# A nanobody against an XRE family regulator from *Bifidobacterium adolescentis*

An arginine projects from a helix of the target, an XRE family transcriptional regulator from *Bifidobacterium adolescentis*, placing a positive charge amid alanines and a methionine. A nanobody directed at this surface was edited in successive rounds, each compared with the parent, the best design at that point. All structures and binding outcomes described here were computed, and none was measured.

Target sequence, possibly a single domain of the protein: MTYGNINDMASARIRAVMAAQNIPVAKVAEVWHQSVDMASRRINGTVELKLSEIDAFASNTGYKPIDFLADRFEIKMPALADVA

Starting nanobody: QVQLQESGGGLVQPGGSLRLSCAASGSISSFNVVGWYRQVPGKERELVATIDSKEYPAFADSARGRFTISRGNAKNTVYLQMNNLKPEDTAVYYCWSDRFTPDTEETWGQGTQVTVSS

Folding the sequences together gives this model.
Amino acid sequence: MTYGNINDMASARIRAVMAAQNIPVAKVAEVWHQSVDMASRRINGTVELKLSEIDAFASNTGYKPIDFLADRFEIKMPALADVA
Amino acid sequence: QVQLQESGGGLVQPGGSLRLSCAASGSISSFNVVGWYRQVPGKERELVATIDSKEYPAFADSARGRFTISRGNAKNTVYLQMNNLKPEDTAVYYCWSDRFTPDTEETWGQGTQVTVSS
């Protein structure tokens, strides 16, 4: 895979993690302190992600923020402590 | 909205290959994610791979290095190429899609059986 836009890569990884860990948009909206519409636009790539949004998502899903920007990415299944 | 139909499952020997196809009806938006899950009876479905509209793939550990995922030329079909299949890959494989919008739910296909045995 050749990466292009790093924000697109990060949002794609976020979507993959949401799928793997069965995380709804509404839960991400809570994590980001945003409306569901605002969160949806960032999740689907319509609006670019901020580093703070990547950090918050990572903290709640068992990743380091850098994992979303690194050359390699691994989908992790839900960790029990991170789902609450 | 989107309806998904899988094909390409079957019986294959260990080390063999299969290509699963997922045909989507309806319009796939630029941010729709399509992927594959699999389920062994008595276990939860697990994500295998995803691909988005910009063709960024993601893979679970179990699939990395052995499987590839791609979109067809018309962008309404997604393929899962499975190589070096092992008995542990035996499962029902489901095509899945999600738009990650507040007003839509994820969409699932009916499933296609993949059996890897000698």

Numbering runs sequentially along each chain and follows no antibody scheme. In the starting model the arginine, the target's Arg15, formed a salt bridge with the nanobody's Asp52 and lay against its Val33 and Phe100. Nearby, the nanobody's Lys54 paired with the target's Asp8, while its Leu47 and Trp96 rested on the target's Ala19.

## CDR3 and the surface around Met18

The first round combined Phe31→Trp in CDR1 with Phe100→Arg in CDR3. Phe31 had only grazed the target's Asn44 and Thr46, whereas Phe100 lay against its Arg15, Met18, Val25 and Ile43 and made a backbone hydrogen bond to its Ser40. One would expect this variant to bind far more weakly than the parent. It could not be placed reliably on the target. A positive charge probably suited neither the nonpolar patch nor the target's Arg15, although the tryptophan may have shared the blame.

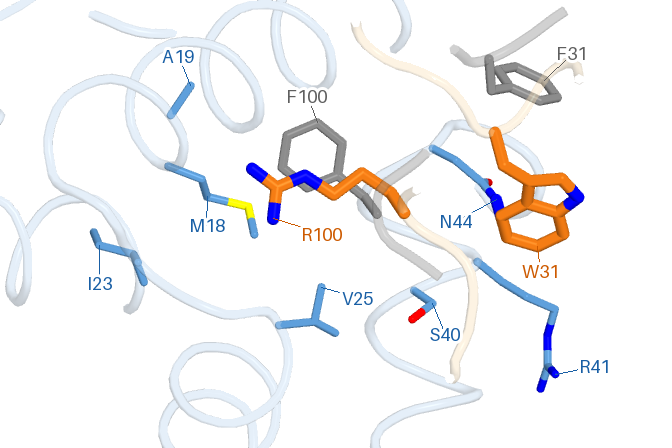
Phe31→Trp and Phe100→Arg near the target's Met18, Val25, Ser40 and Asn44, with old side chains in gray, new ones in orange and target residues in blue. Dashes in these pictures mark polar contacts in a single prediction; the description keeps to bonds found in a majority of the models.

Phe100→Leu was then paired with Pro102→Glu, replacing the same ring and a proline that rested on the target's Val36 and Ser40. The predicted effect was a looser hold. The binding geometry was again uncertain, and either lost contact surface could have been responsible.

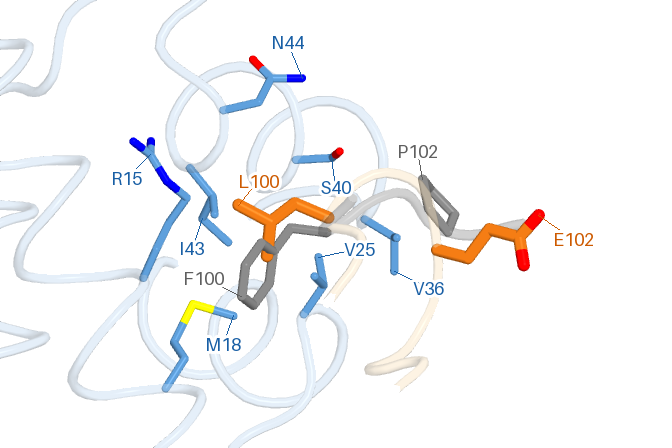
Phe100→Leu and Pro102→Glu with the target's Arg15, Met18, Val25, Val36, Ser40 and Ile43.

Glu106→Ser altered a CDR3 residue that had no consistent contact with the target. The variant was predicted to preserve affinity, and the parent was retained. The serine found no partner either, which probably explained the indifference.

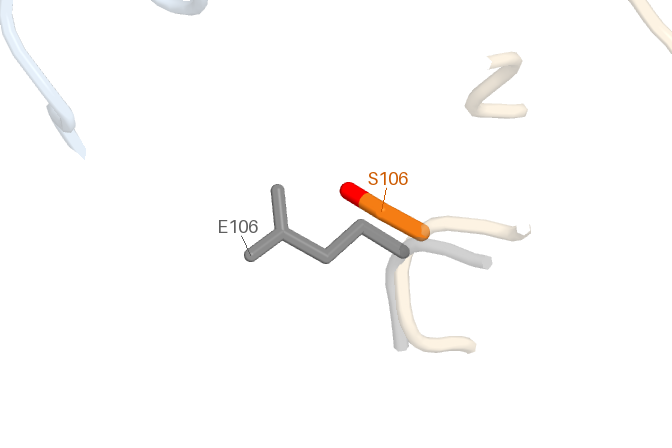
Phe100's loop neighbour at position 106 undergoing Glu106→Ser, with no target residue near enough to draw.

Phe100→Leu was next made alone, at the patch formed by the target's Arg15, Met18, Val25 and Ile43. The substitution was predicted to reduce affinity. No dependable pose emerged. Since leucine is also hydrophobic, the patch seemed to need something more, perhaps the reach and flat face of an aromatic ring.

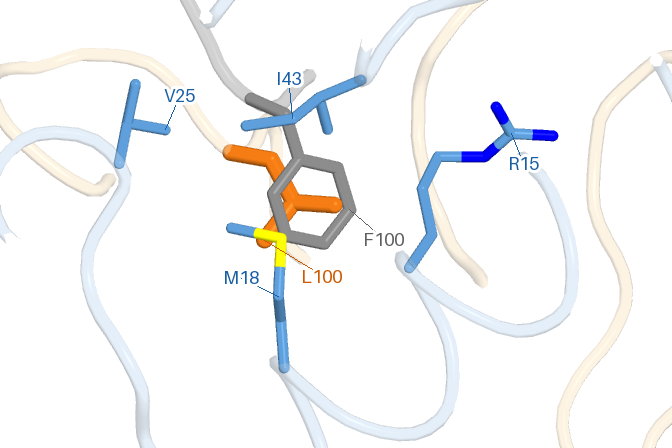
Phe100→Leu beside the target's Arg15, Met18, Val25 and Ile43.

Asp98→Tyr replaced another CDR3 residue without a steady partner. Judged against the parent, the modelled hold was firmer, and the variant became the new parent. Tyr98 lay against the target's Met18, Ala19 and Asn22 and hydrogen-bonded to the backbone of its Ile23. The pose also shifted. The nanobody's Tyr37 lost its bond to the target's Ala19 backbone, and its Lys54 left the target's Asp8 for the Asn44 backbone, approaching the like charge of Arg15. Covering nonpolar surface while satisfying a backbone group apparently outweighed those costs.

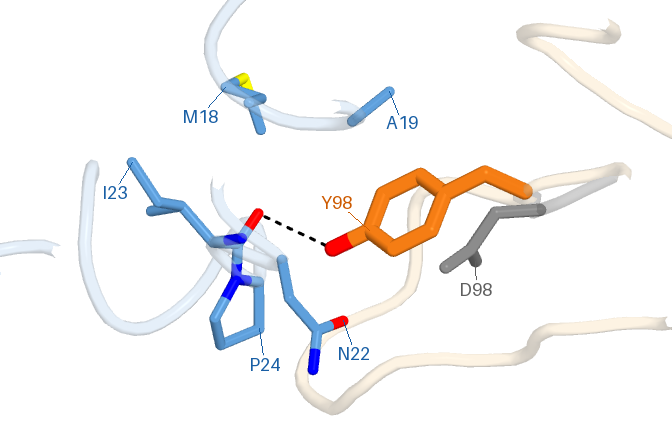
Asp98→Tyr with the target's Met18, Ala19, Asn22 and Ile23, the old binder overlaid on the new pose.

## CDR1 and the neighbouring loops

Val33→Phe enlarged a CDR1 residue that now sat on the target's Ala19. One would expect much weaker binding from this variant. The ring lay on the target's Arg15 and Ala16 instead, and the nanobody's Tyr98 lost contact with Ala19. The original bonds from the nanobody's Tyr37 and Lys54 returned, evidently without compensating. The ring was probably too bulky to let the nanobody sit close against the helix.

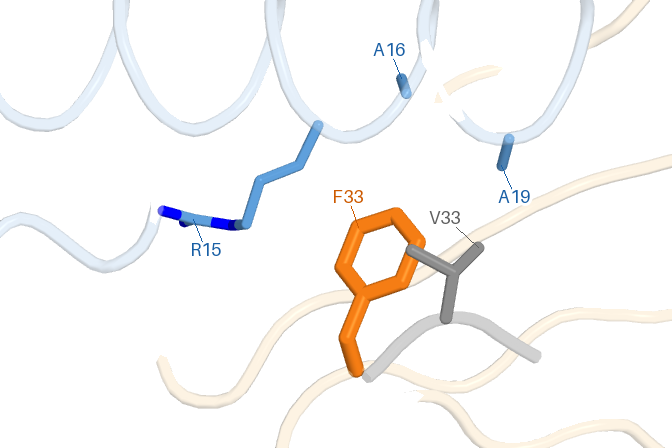
Val33→Phe facing the target's Arg15, Ala16 and Ala19.

Pro102→Asp was combined with Glu106→Ser. In the parent, Pro102 shared a backbone hydrogen bond with the target's Ala26, and Glu106 brushed its Asn22. The predicted hold was tighter, and both edits were carried forward. Asp102 only skimmed the target's Val36, and Ser106 still brushed Asn22, but a backbone bond to the target's Val25 passed from the nanobody's Thr101 to Phe100. The loop may have settled more favorably without proline. Although the serine had been neutral in an earlier parent, neither edit could be credited alone here.

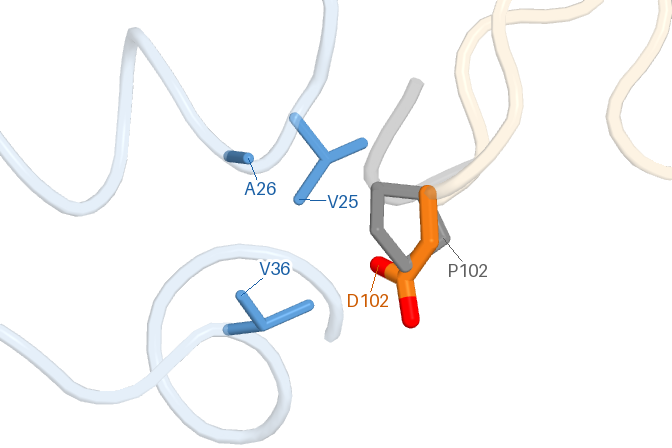
Pro102→Asp near the target's Val25, Ala26 and Val36.

Val33→Phe returned alongside Phe59→Trp in CDR2. The valine had rested on the target's Ala19, and Phe59 had made a backbone hydrogen bond with its Ile75. The pair was predicted to lower affinity sharply, and no reliable complex was obtained. Phe33 had already been costly alone, so little could be inferred about the tryptophan.

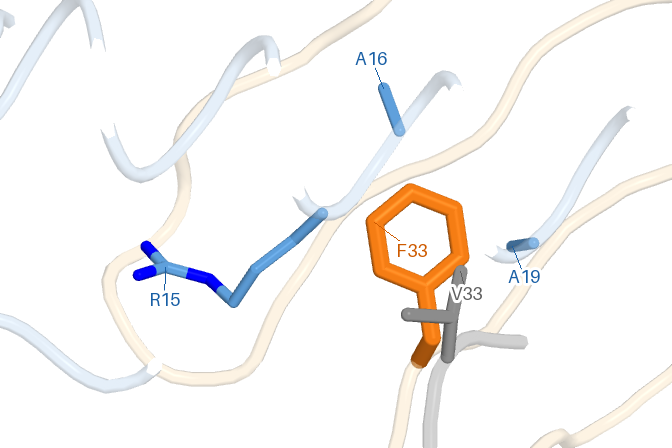
Val33→Phe against the target's Arg15, Ala16 and Ala19.

Phe31→Tyr and Pro57→Lys altered peripheral residues, the former lightly touching the target's Ser40 and Asn44 and the latter its Tyr3. The substitutions were predicted to reduce affinity greatly. Tyr31 kept no regular contact, Lys57 remained marginal, and the nanobody's Phe100 lost its backbone bond to the target's Val25. These small changes did not readily explain so large a loss.

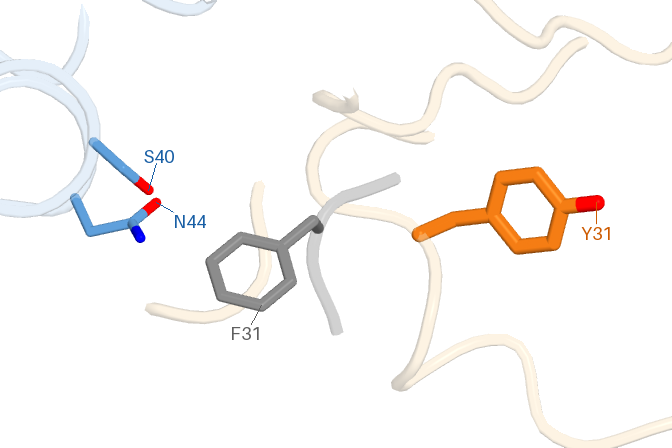
Phe31→Tyr near the target's Ser40 and Asn44.

## CDR3 along the target's Asn22 to Val25

Phe100→Tyr was made with Thr101→Ser. The ring had covered the target's Arg15, Met18, Val25 and Ile43, while the threonine grazed its Pro24 and Val25. Relative to the parent, the computed hold was firmer, and both edits were kept. Tyr100 preserved the phenylalanine's contacts, including the backbone bond, and Ser101 grazed only Val25. Elsewhere, the nanobody's Tyr98 gained a hydrogen bond to the target's Asn22 backbone, and its Pro57 settled on the target's Met1. The gain may have reflected a subtle reseating, attributable to either edit.

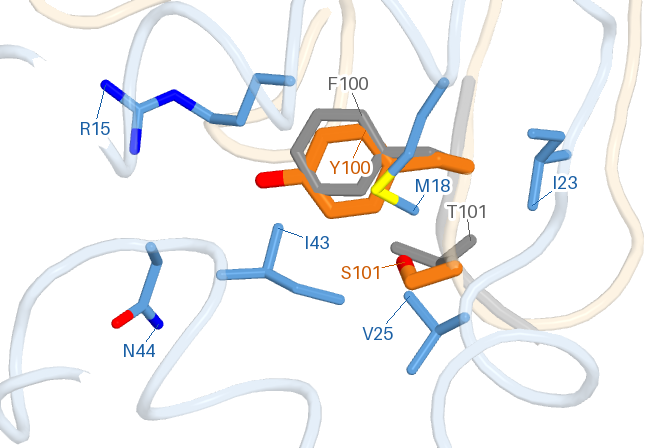
Phe100→Tyr and Thr101→Ser with the target's Arg15, Met18, Val25 and Ile43.

Tyr98→Ala removed a side chain that lay across the target's Met18, Ala19, Asn22 and Ile23, at a position hydrogen-bonded to the backbone of the last two. One would expect the variant to bind far more weakly than the parent. Alanine made no lasting contact, and the pose moved. The nanobody's Asn32 engaged the target's Arg15 and Asn44, while its Val33, Thr50 and Lys54 lost contacts. The tyrosine thus appeared to fix the orientation of the whole nanobody.

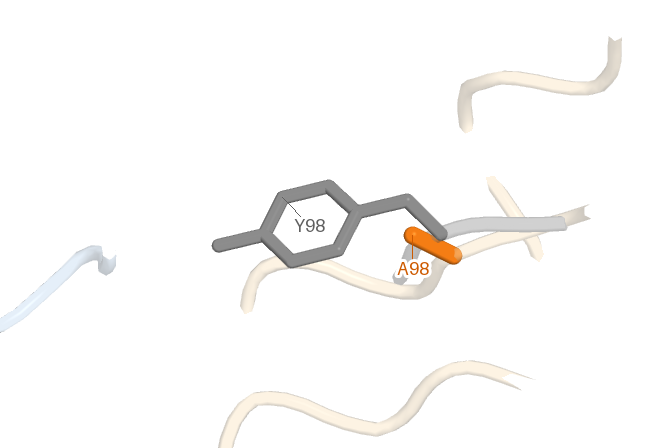
Tyr98→Ala, with the old binder overlaid on the new pose and no target residue near enough to draw.

Thr104→Ile and Ser106→Leu changed a residue resting on the target's Pro24 and one brushing its Asn22. The predicted result was a looser hold. Both replacements kept those contacts, but the nanobody's Tyr98 lost its bond to the target's Asn22 backbone and its packing on Ile23. The added bulk may have disturbed the tyrosine while offering nothing in return.

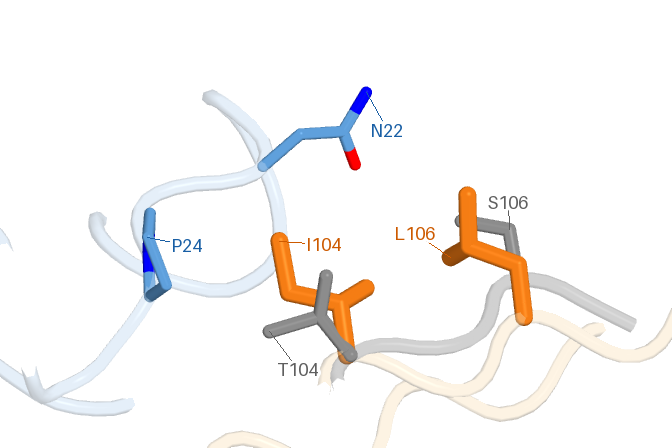
Thr104→Ile and Ser106→Leu beside the target's Asn22 and Pro24.

Glu55→Asp in CDR2 accompanied Thr104→Asp. Glu55 had scarcely reached the target's Met1, while Thr104 lay on its Pro24. This variant was predicted to be strongly affinity-lowering, and its placement was uncertain. A carboxylate may have been poorly accommodated against the nonpolar proline ring, though the edits were not separated.

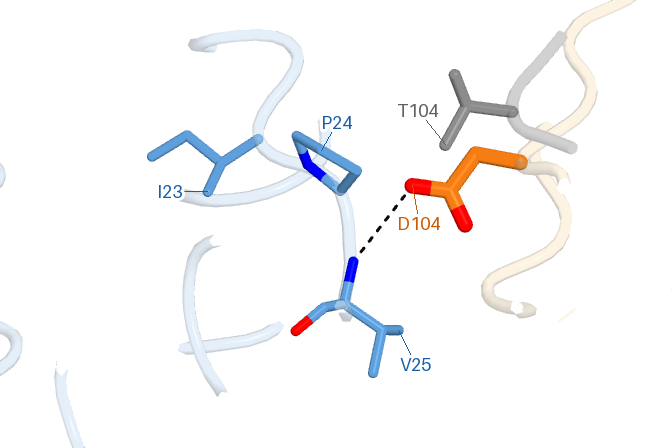
Thr104→Asp near the target's Ile23, Pro24 and Val25.

Thr104→Gly alone removed the side chain lying on the target's Pro24. The substitution was predicted to enhance affinity, and the variant became the parent. Glycine made only slight contact with Pro24, but the nanobody's Ser106 now hydrogen-bonded to the target's Asn22. The nanobody's Arg64 also lost a salt bridge to the target's Glu74. Extra room or backbone freedom probably helped the loop settle, consistent with the poorer showing of the variants carrying isoleucine or aspartate there.

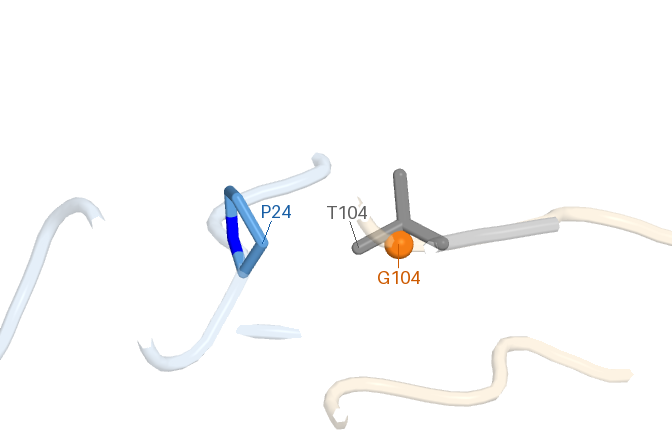
Thr104→Gly beside the target's Pro24.

## CDR2 and the CDR3 tip

Tyr56→Glu was combined with Tyr100→Thr. Tyr56 had lain against the target's Tyr3, Asp8 and Ala12 and bonded to its Gly4 backbone, while Tyr100 covered the patch beside the target's Arg15. Against the parent, the predicted hold was far looser. The model gave no trustworthy pose. Losing either ring could have contributed, as could placing a negative charge near the target's Asp8.

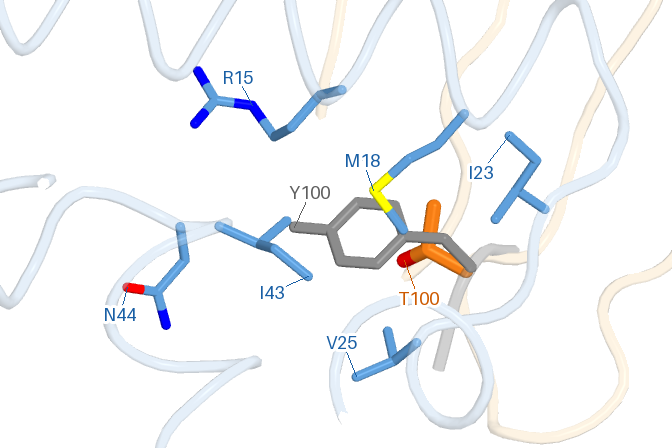
Tyr100→Thr with the target's Arg15, Met18, Val25 and Ile43.

Tyr56→Arg and Pro57→Ala replaced the same CDR2 tyrosine and the proline resting on the target's Met1. One would expect this variant to bind much more weakly. It too lacked a well-defined pose. Although arginine could in principle pair with the target's Asp8, the ring's packing or the proline's constraint on the loop seemed to matter more.

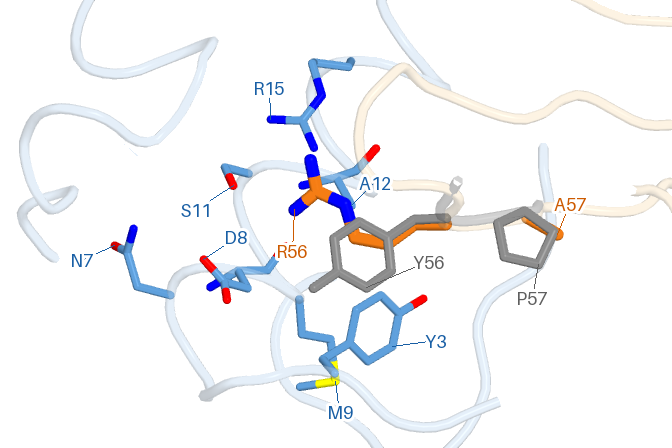
Tyr56→Arg and Pro57→Ala near the target's Tyr3, Asp8 and Ala12, the variant overlaid on the earlier design's pose.

Asp103→Glu lengthened a CDR3 residue that just reached the target's Pro24. The predicted hold was neither tighter nor looser, and the parent was retained. Glutamate made the same glancing contact, as suited a conservative change at the rim.

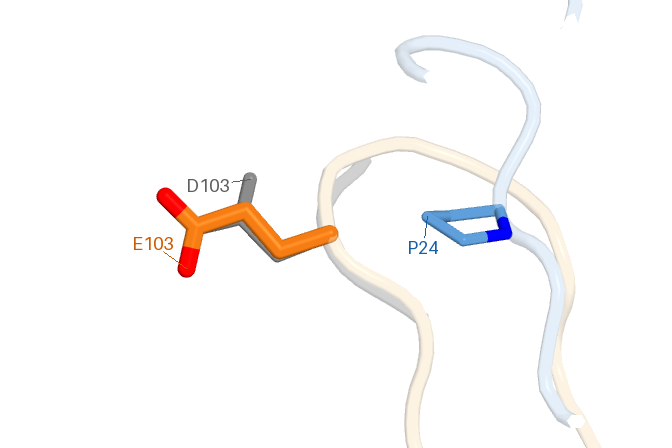
Asp103→Glu near the target's Pro24.

## The interface as a whole

The best design carried Asp98→Tyr, Phe100→Tyr, Thr101→Ser, Pro102→Asp, Thr104→Gly and Glu106→Ser, all in CDR3. It was predicted to bind far better than the starting nanobody, with a confidently modelled interface.

Final nanobody: QVQLQESGGGLVQPGGSLRLSCAASGSISSFNVVGWYRQVPGKERELVATIDSKEYPAFADSARGRFTISRGNAKNTVYLQMNNLKPEDTAVYYCWSYRYSDDGESTWGQGTQVTVSS

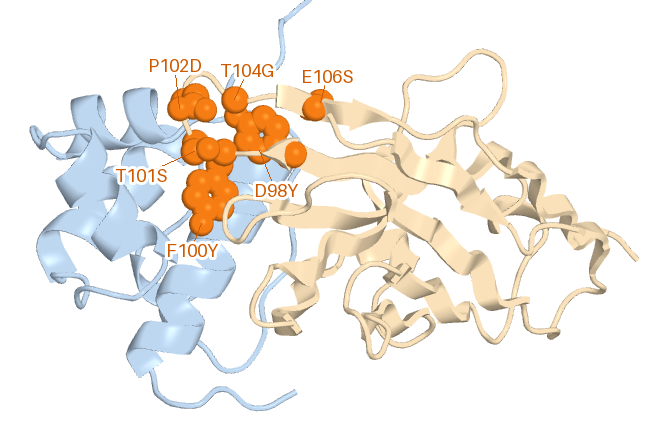
The final complex, with the target in pale blue, the binder in pale orange and side chains that differ from the start as orange spheres.

The predictions favored aromatic side chains on either side of the target's Met18. Nanobody position 98 was best served by tyrosine, which covered nonpolar surface and bonded to the backbone of the target's Asn22 and Ile23. Position 100 suited phenylalanine or tyrosine against the target's Arg15, Met18, Val25 and Ile43. Around these rings the models favored compact residues: valine at 33, glycine at 104 and, less certainly, serine at 106. Position 103 accepted either acidic residue.

The nanobody's Tyr56 and Pro57 appeared worth preserving against the target's N-terminal segment, although neither was tested alone. Its Asp52 salt bridge to the target's Arg15 and its Leu47 and Ala58 contacts with the target's Ile75 were present in both starting and final models, but were never edited.

The predictions argued against bulk at 33 and against giving up the ring at 98 or 100. With less certainty, because the edits came in pairs, they also disfavored charge at 56, larger or charged residues at 104, and changes to Phe31. Close packing and hydrogen bonds to the target's backbone appeared to count for more than salt bridges at the edge of the site.